A leucine on a helix, with an isoleucine one turn away and acidic side chains alongside, marked the site for a nanobody designed against a bacterial response regulatory domain-containing protein. All structures and binding effects described here were computed, not measured.

Target sequence: MSQKILVVDDCRLTREITRDMLDEAGFEVVTAECALSANPLIEASPPPDLILMDVVLPDVSGDRKARRMKSREVSRTIPVVLISTKPRDELRRLARQSGADGFLQKPLSRSLLLEEINRLLSS

Starting nanobody: EVQLVESGGGLVQPGGSLTLSCAASGFTFRIPVMAWYRQAPGKKRELVAFIFEDGSTRYMDSVKGRFTISRDNAKNSVYLQMNSLRAEDTAVYYCAALVRGLSKDSWGQGTLVTVSS

This is the structural model for those sequences.
Amino acid sequence: MSQKILVVDDCRLTREITRDMLDEAGFEVVTAECALSANPLIEASPPPDLILMDVVLPDVSGDRKARRMKSREVSRTIPVVLISTKPRDELRRLARQSGADGFLQKPLSRSLLLEEINRLLSS
Amino acid sequence: EVQLVESGGGLVQPGGSLTLSCAASGFTFRIPVMAWYRQAPGKKRELVAFIFEDGSTRYMDSVKGRFTISRDNAKNSVYLQMNSLRAEDTAVYYCAALVRGLSKDSWGQGTLVTVSS
């Protein structure tokens, strides 16, 4: 049974590159284009095993969405990795402030992506 | 902001070859990823190939071995060499790019490729 990764990003090319990397590694991938459309996927049965969340989303910033998820019982335990083109130091700060479990700078490298996902799923 | 302009589309017979070009213009520092998509009549737009700044590439299965994506970083250009063309390759081909510092991908207006006897 493959683990399920939710990718939340309004950039189509990023979603498709990320899906390609994750499919090749054997993950099941679901996608959403904004924080709002991610909600039914986050609340699904079974929920995703991990979420890659873009910081810059059209409705609610990914770091604010992550903070909200960590405050709610239904989603608190799902690992969240923030992704962004922002400078690494700023992205680290946003992850720390939101309670996100990790962060990655875009464009995603396959090796760094898989290392971070495997780290969080093996905990 | 970045403008992408495709060129090189046209009518070609099955088995033929065609090279598509896409040039990015505007004030940009780096373009980490460039890609080609296509949309056949009545179909959804689909990814064909993408190429990273370092030259590494990925292709959809149906075009592997027939299409080659390449880029010229000095000219901010991406190319698609299409060989052994088939009727099912008929589509509008779109160039797309991820530009460092921008949160959304950039897209061209497309160039039509028709593969017909």
């Amino acid at each position: 049974m493959s683990q399920k990764i939710l990718v939340v990003d309004d950039c189509r090319l990023t979603r498709e590159i990320t899906r390609d990397m994750l499919d090749e590694a054997g993950f099941e991938v679901v996608t959403a284009e904004c924080a709002l459309s991610a909600n039914p996927l986050i609340e699904a049965s079974p929920p995703p095993d991990l979420i890659l969340m873009d910081v810059v989303l059209p409705d609610v910033s990914g770091d604010r969405k992550a903070r909200r998820m960590k405050s709610r019982e239904v989603s608190r335990t799902i690992p969240v990795v923030l992704i962004s083109t922002k400078p690494r130091d700023e992205l680290r700060r946003l992850a720390r402030q939101s309670g996100a479990d990790g962060f990655l700078q875009k464009p995603l490298s396959r090796s760094l992506l898989l290392e971070e996902i495997n780290r969080l799923l093996s905990s | 902001e970045v403008q992408l302009v495709e060129s090189g589309g046209g009518l070609v017979q099955p088995g033929g070859s065609l090279t598509l070009s896409c040039a990015a213009s505007g004030f940009t520092f780096r373009i980490p990823v460039m890609a080609w998509y296509r949309q056949a009549p009545g179909k959804k737009r689909e990814l064909v190939a993408f190429i990273f700044e370092d030259g590494s590439t990925r292709y959809m299965d149906s075009v592997k071995g027939r299409f080659t994506i390449s880029r010229d970083n000095a000219k901010n250009s991406v190319y698609l060499q299409m060989n052994s063309l088939r009727a099912e390759d008929t589509a509008v081909y779109y160039c797309a790019a991820l530009v460092r510092g921008l949160s959304k991908d950039s897209w061209g207006q497309g160039t039509l490729v028709t593969v017909s006897s």

Residues were numbered sequentially along each chain, not by an antibody scheme. Initially, that leucine, target Leu13, lay against binder Ala35, Tyr37, Leu98 and Asp105. Binder Val33 and Phe50 covered target Ile17, and binder Arg58 formed salt bridges with target Asp20 and Glu24. Every substitution was made in the nanobody, and each design was compared with its parent, the best design up to that point.

Changing threonine 57 to proline in CDR2 was predicted to improve binding, and this design became the parent. Neither residue touched the target steadily, but the pose shifted. Binder Leu47 gained contact with target Arg12 and Leu13, and binder Phe50 also reached Leu13, while binder Pro32, Tyr37 and Arg45 lost contacts. Proline restricts the backbone and may have helped indirectly by reseating the nanobody.

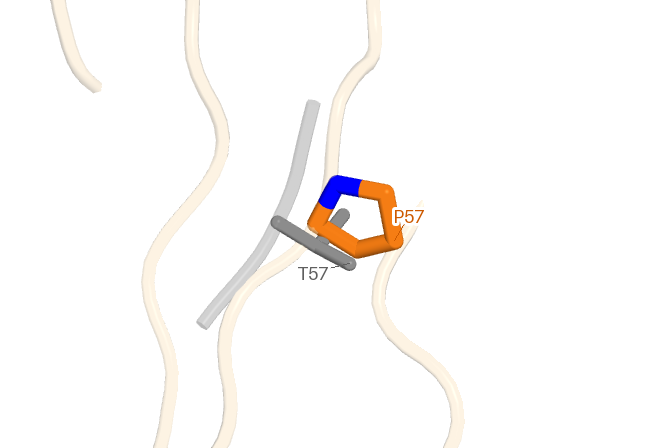
Threonine 57 to proline, with the old side chain gray and the new one orange; target residues, blue in other close-ups, are too distant to appear. Throughout, dashed lines are the polar contacts of just the one model drawn; the text follows the consensus of the predictions, so the two can differ.

Replacing leucine 98 with isoleucine in CDR3 gave a large predicted loss. Ile98 still met target Leu13 and added Pro107, but binder Leu102 lost its contact with Leu13. Branching closer to the backbone may have disturbed the fit of the loop.

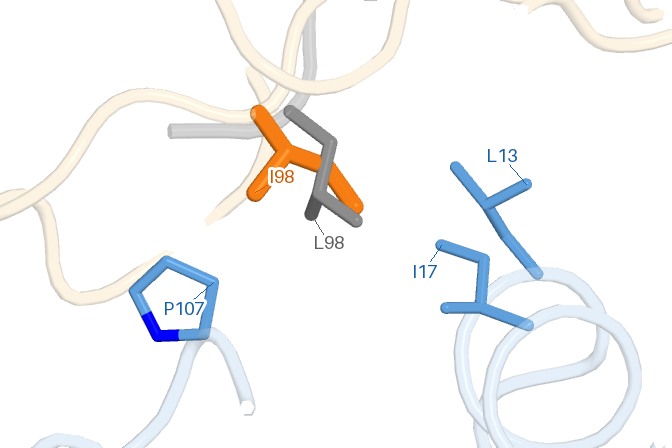
Leucine 98 to isoleucine, with target Leu13, Ile17 and Pro107.

The design carrying serine 103 to aspartate ranked lower. Ser103 had no stable partner in the parent, whereas Asp103 formed a hydrogen bond with target Thr85. Binder Leu102 again parted from target Leu13, and the polar contact perhaps did not repay the lost hydrophobic one.

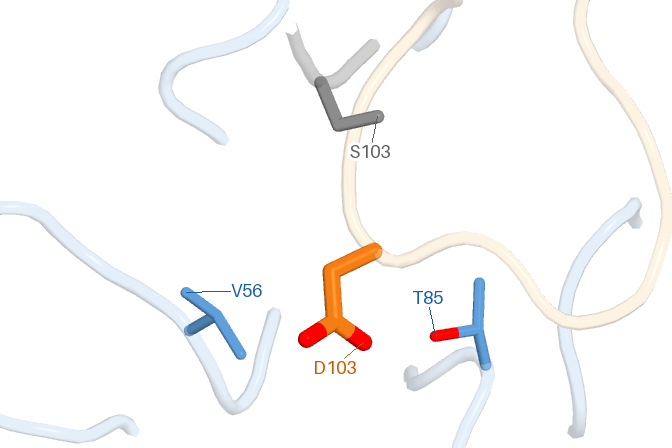
Serine 103 to aspartate, with target Val56 and Thr85.

Combining arginine 58 to serine, arginine 100 to glutamine and glycine 101 to leucine made a much poorer predicted binder, with no reliable pose. In the parent, Arg58 paired with target Asp20, Arg100 rested on target Pro107 and Gly101 grazed target Thr85. Removing the salt bridge was one plausible cause among several.

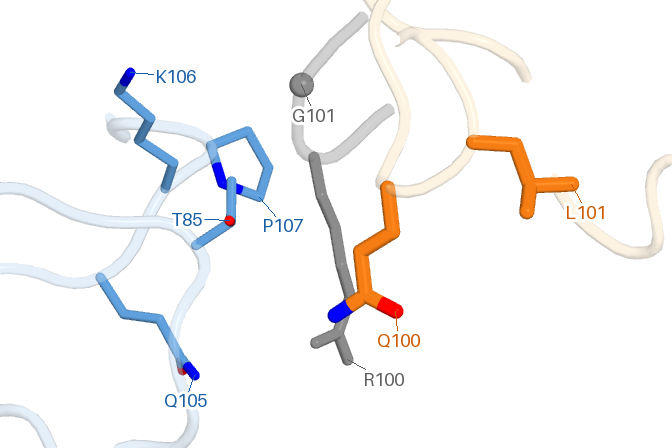
Arginine 100 to glutamine and glycine 101 to leucine, with target Thr85 and Pro107.

A design with phenylalanine 50 to valine, arginine 100 to tyrosine and glycine 101 to threonine ranked far worse and could not be placed with confidence. Valine was probably too small to span target Leu13, Glu16 and Ile17 as the ring had, although the CDR3 substitutions could also have contributed.

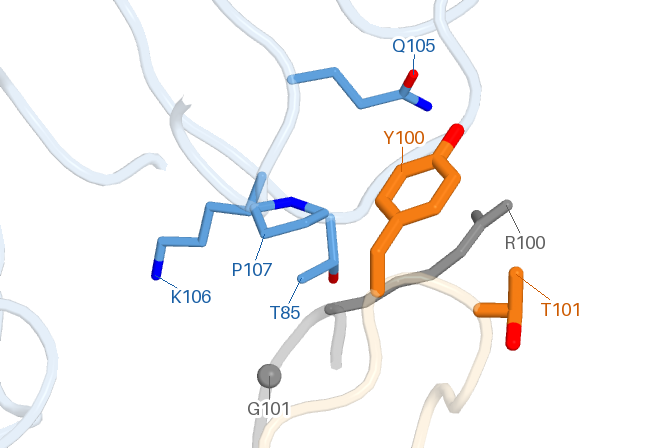
Arginine 100 to tyrosine and glycine 101 to threonine, with target Thr85 and Pro107.

Leucine 102 to arginine was predicted to impair binding. The leucine had covered target Cys11 and Leu13, whereas the arginine only brushed Thr14 and Thr85. Binder Met60 also left target Glu16. The charged side chain apparently gave up nonpolar packing for little return.

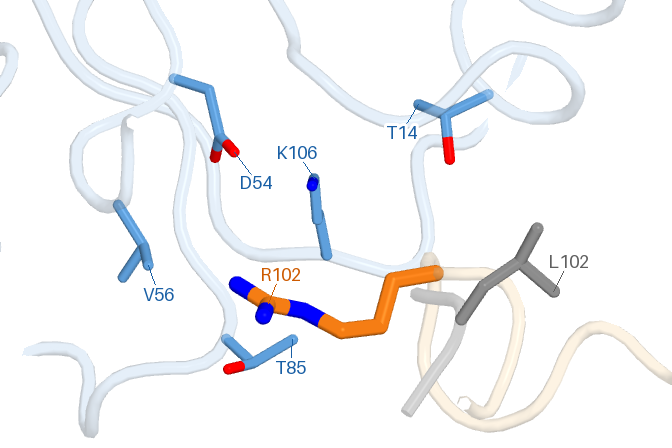
Leucine 102 to arginine, with target Thr14 and Thr85.

Aspartate 105 to proline left the ranking essentially unchanged. Asp105 had no lasting contact in the parent, and Pro105 settled against target Cys11. Binder Leu102 lost target Leu13, so the two effects may have cancelled.

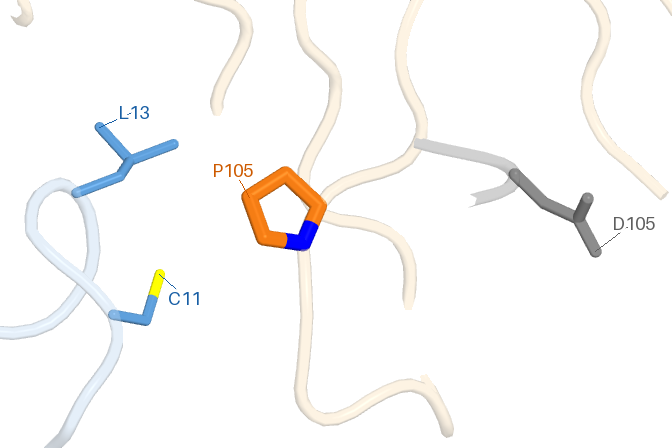
Aspartate 105 to proline, with target Cys11 and Leu13.

Together, phenylalanine 50 to tryptophan, arginine 58 to lysine and arginine 100 to glutamine ranked worse. Trp50 kept the old ring's contacts and added target Asp20, and Lys58 bridged to target Asp20 and Glu24. Gln100 only skimmed target Pro107, which binder Pro32 now reached. However, binder Phe52, Met60 and Leu102 lost their packing on the target helix, which may have outweighed the additions.

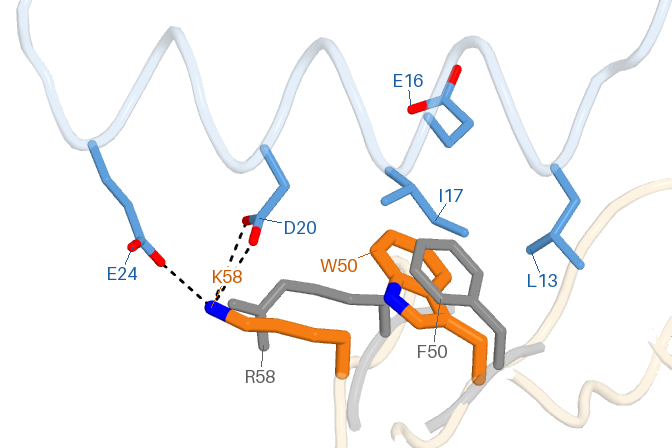
Phenylalanine 50 to tryptophan and arginine 58 to lysine, with target Leu13, Ile17, Asp20 and Glu24.

Introducing arginine 58 to tyrosine, leucine 98 to histidine and arginine 100 to glutamate produced a large predicted loss. No dependable complex emerged. The design removed the charge facing target Asp20 and put a more polar residue where Leu98 had met target Leu13, but the individual costs could not be separated.

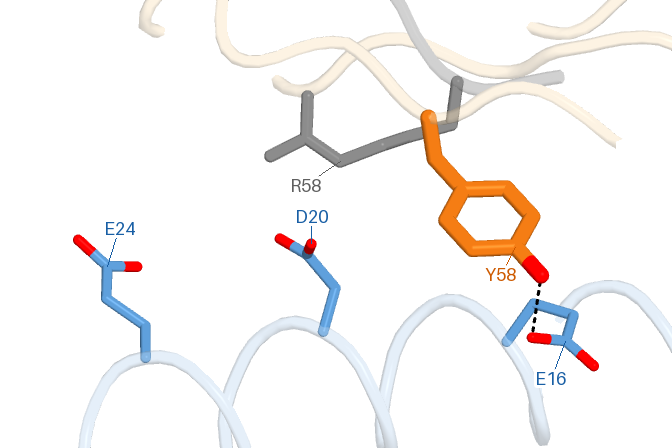
Arginine 58 to tyrosine, with target Glu16, Asp20 and Glu24.

With arginine 30 to serine, valine 99 to isoleucine and leucine 102 to arginine, the nanobody was a poorer predicted binder. Position 30 had no steady contact before or after, and position 99 lost a marginal one with target Pro107. Arg102 again traded target Cys11 and Leu13 for a light touch on Thr85, consistent with its effect alone.

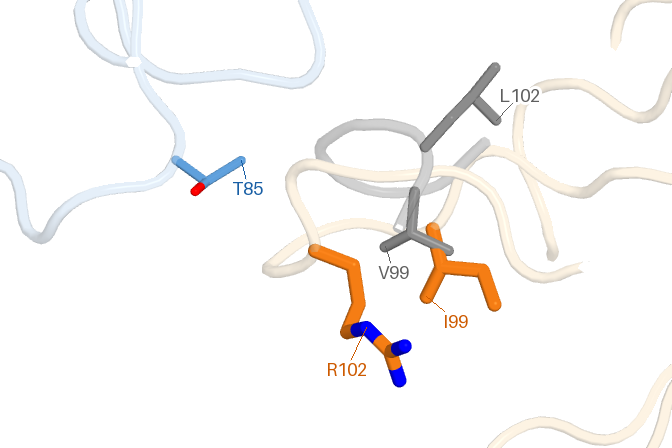
Leucine 102 to arginine and valine 99 to isoleucine, with target Thr85.

The combination of phenylalanine 50 to tyrosine, phenylalanine 52 to leucine and leucine 98 to phenylalanine ranked far lower, and its placement was uncertain. The original residues had lined the target helix from Leu13 to Asp20. The replacements were still largely hydrophobic, suggesting that shape mattered too.

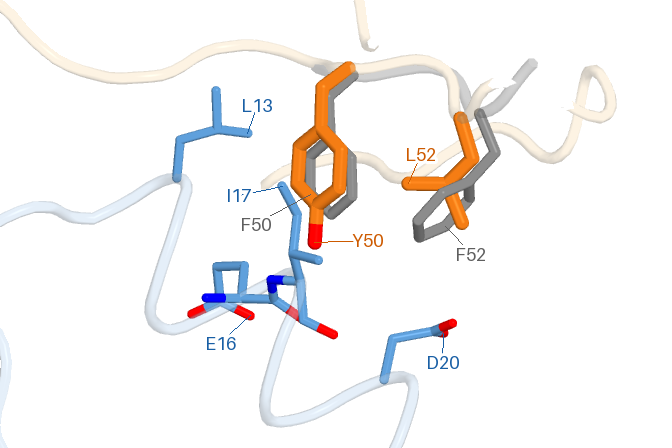
Phenylalanine 50 to tyrosine and phenylalanine 52 to leucine, with target Leu13, Glu16, Ile17 and Asp20.

Changing arginine 58 to phenylalanine, arginine 100 to asparagine and glycine 101 to arginine was predicted to impair binding severely. Phenylalanine could not replace the salt bridge to target Asp20, and the loop may have needed the flexibility of glycine. Without a trustworthy pose, both explanations remained tentative.

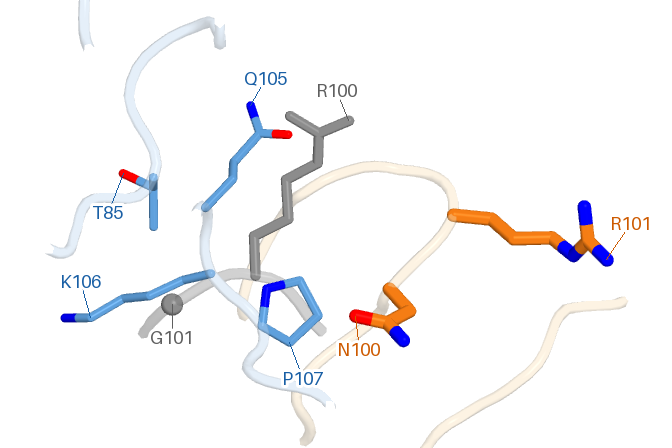
Arginine 100 to asparagine and glycine 101 to arginine, with target Thr85 and Pro107.

The design joining leucine 102 to arginine, serine 103 to aspartate and aspartate 105 to proline ranked higher and became the parent. Arg102 only grazed target Thr85, but Pro105 covered target Cys11, which Leu102 had vacated. Asp103 formed a salt bridge with target Lys106, despite the like charges of target Asp10 and Asp54 nearby. None of these substitutions had helped alone, so the predicted gain probably arose from their joint effect on CDR3.

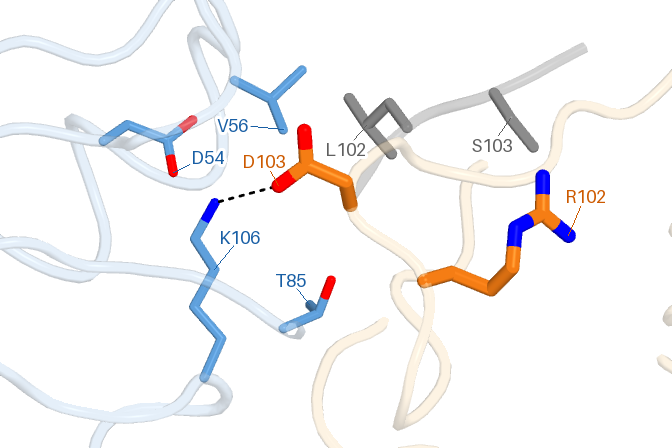
Serine 103 to aspartate and leucine 102 to arginine, with target Asp54, Thr85 and Lys106.

On this parent, arginine 58 to tyrosine, glycine 101 to tyrosine and aspartate 103 to histidine ranked far worse. Tyr58 hydrogen-bonded to target Glu16 and lay against Asp20, Tyr101 scarcely reached target Thr85, and His103 rested on target Val56. Binder Phe52 gained target Met21. The salt bridges to target Asp20 and Lys106 both disappeared, and the new contacts seemingly could not compensate.

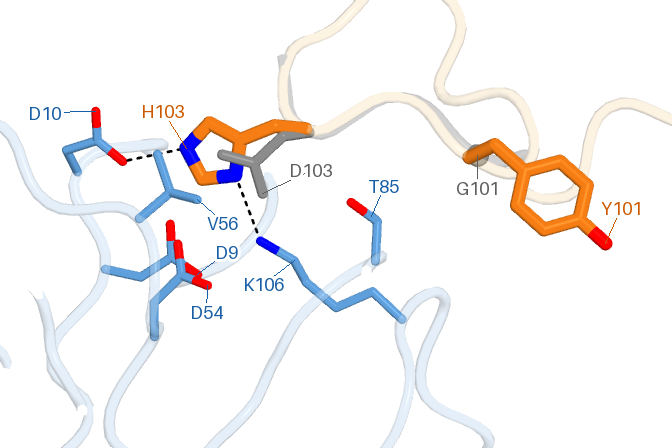
Aspartate 103 to histidine and glycine 101 to tyrosine, with target Val56, Thr85 and Lys106.

Arginine 30 to serine, proline 32 to serine and arginine 100 to proline gave a predicted gain and were all carried forward. Positions 30 and 32 remained without stable contacts, Pro100 touched target Pro107 as lightly as Arg100 had, and binder Val33 lost target Leu13. The contacts did not explain the gain, which may have reflected loop conformation.

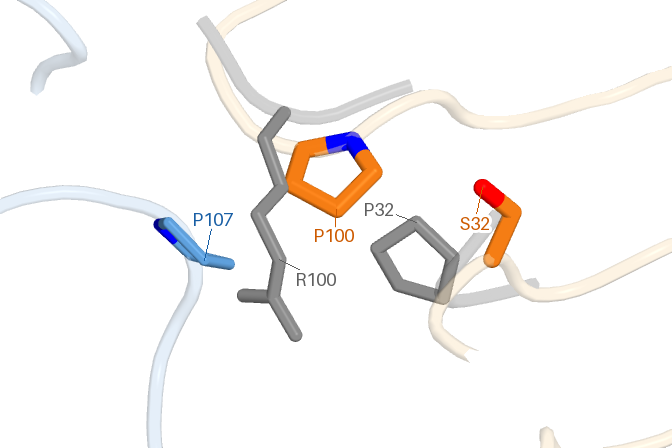
Arginine 100 to proline and proline 32 to serine, with target Pro107.

A design bearing alanine 35 to arginine, phenylalanine 52 to leucine and aspartate 103 to serine was a much poorer predicted binder and lacked a well-defined pose. Arginine may have crowded target Leu13, which the small alanine had accommodated. The design also removed the ring against target Ile17 and Asp20 and the charge paired with target Lys106.

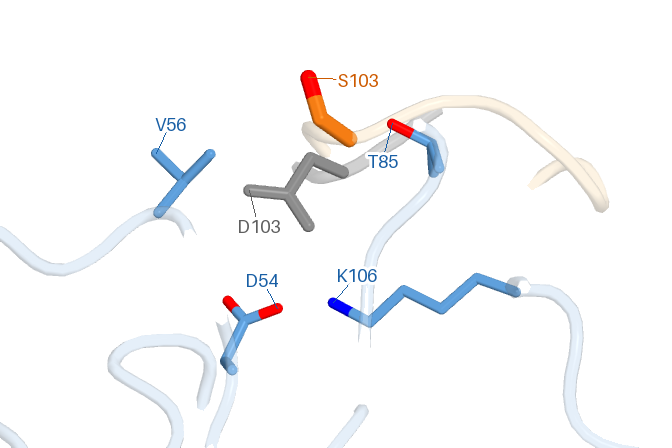
Aspartate 103 to serine, with target Asp54 and Lys106.

Phenylalanine 50 to asparagine ranked far lower, yielding no convincing complex. A short polar amide presumably could not replace the broad ring over target Leu13, Glu16 and Ile17. Here the predicted loss could be assigned to position 50 alone.

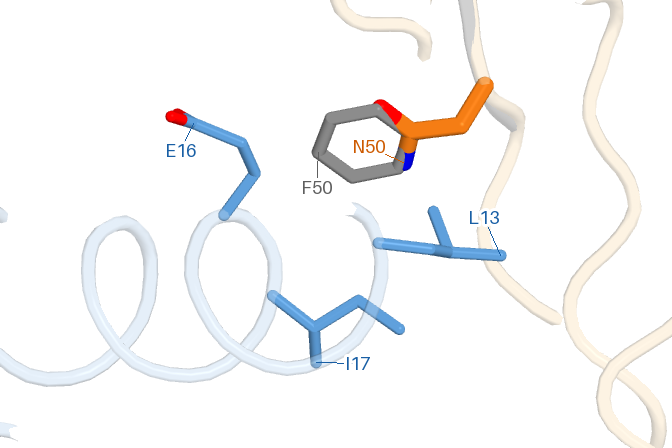
Phenylalanine 50 to asparagine, with target Leu13, Glu16 and Ile17.

The best design overall carried Ser30, Ser32, Pro57, Pro100, Arg102, Asp103 and Pro105. It ranked far higher than the starting nanobody, and its interface was predicted with confidence.

Final sequence: EVQLVESGGGLVQPGGSLTLSCAASGFTFSISVMAWYRQAPGKKRELVAFIFEDGSPRYMDSVKGRFTISRDNAKNSVYLQMNSLRAEDTAVYYCAALVPGRDKPSWGQGTLVTVSS

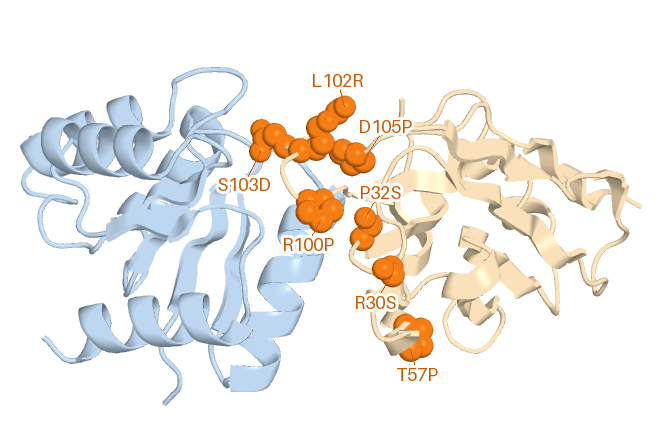
The final complex, with the target pale blue, the binder pale orange and side chains that differ from the start as orange spheres.

The predictions favored a closely fitted hydrophobic surface over target Leu13 and Ile17, built from phenylalanines at binder positions 50 and 52, a small Ala35, and aliphatic Val33 and Leu47, with Tyr37 hydrogen-bonding to the backbone of target Leu13. Around it, they favored a positive residue at binder position 58 facing target Asp20, and Asp103 facing target Lys106 when accompanied by Arg102 and by Pro105 against target Cys11. Proline at position 57 appeared to help without direct contact. They disfavored a small polar residue at 50, isoleucine at 98, and Arg102 or Asp103 introduced alone. Designs that removed the charge at 58, replaced Gly101 or enlarged Ala35 also ranked far lower, although those substitutions were tested only in combinations.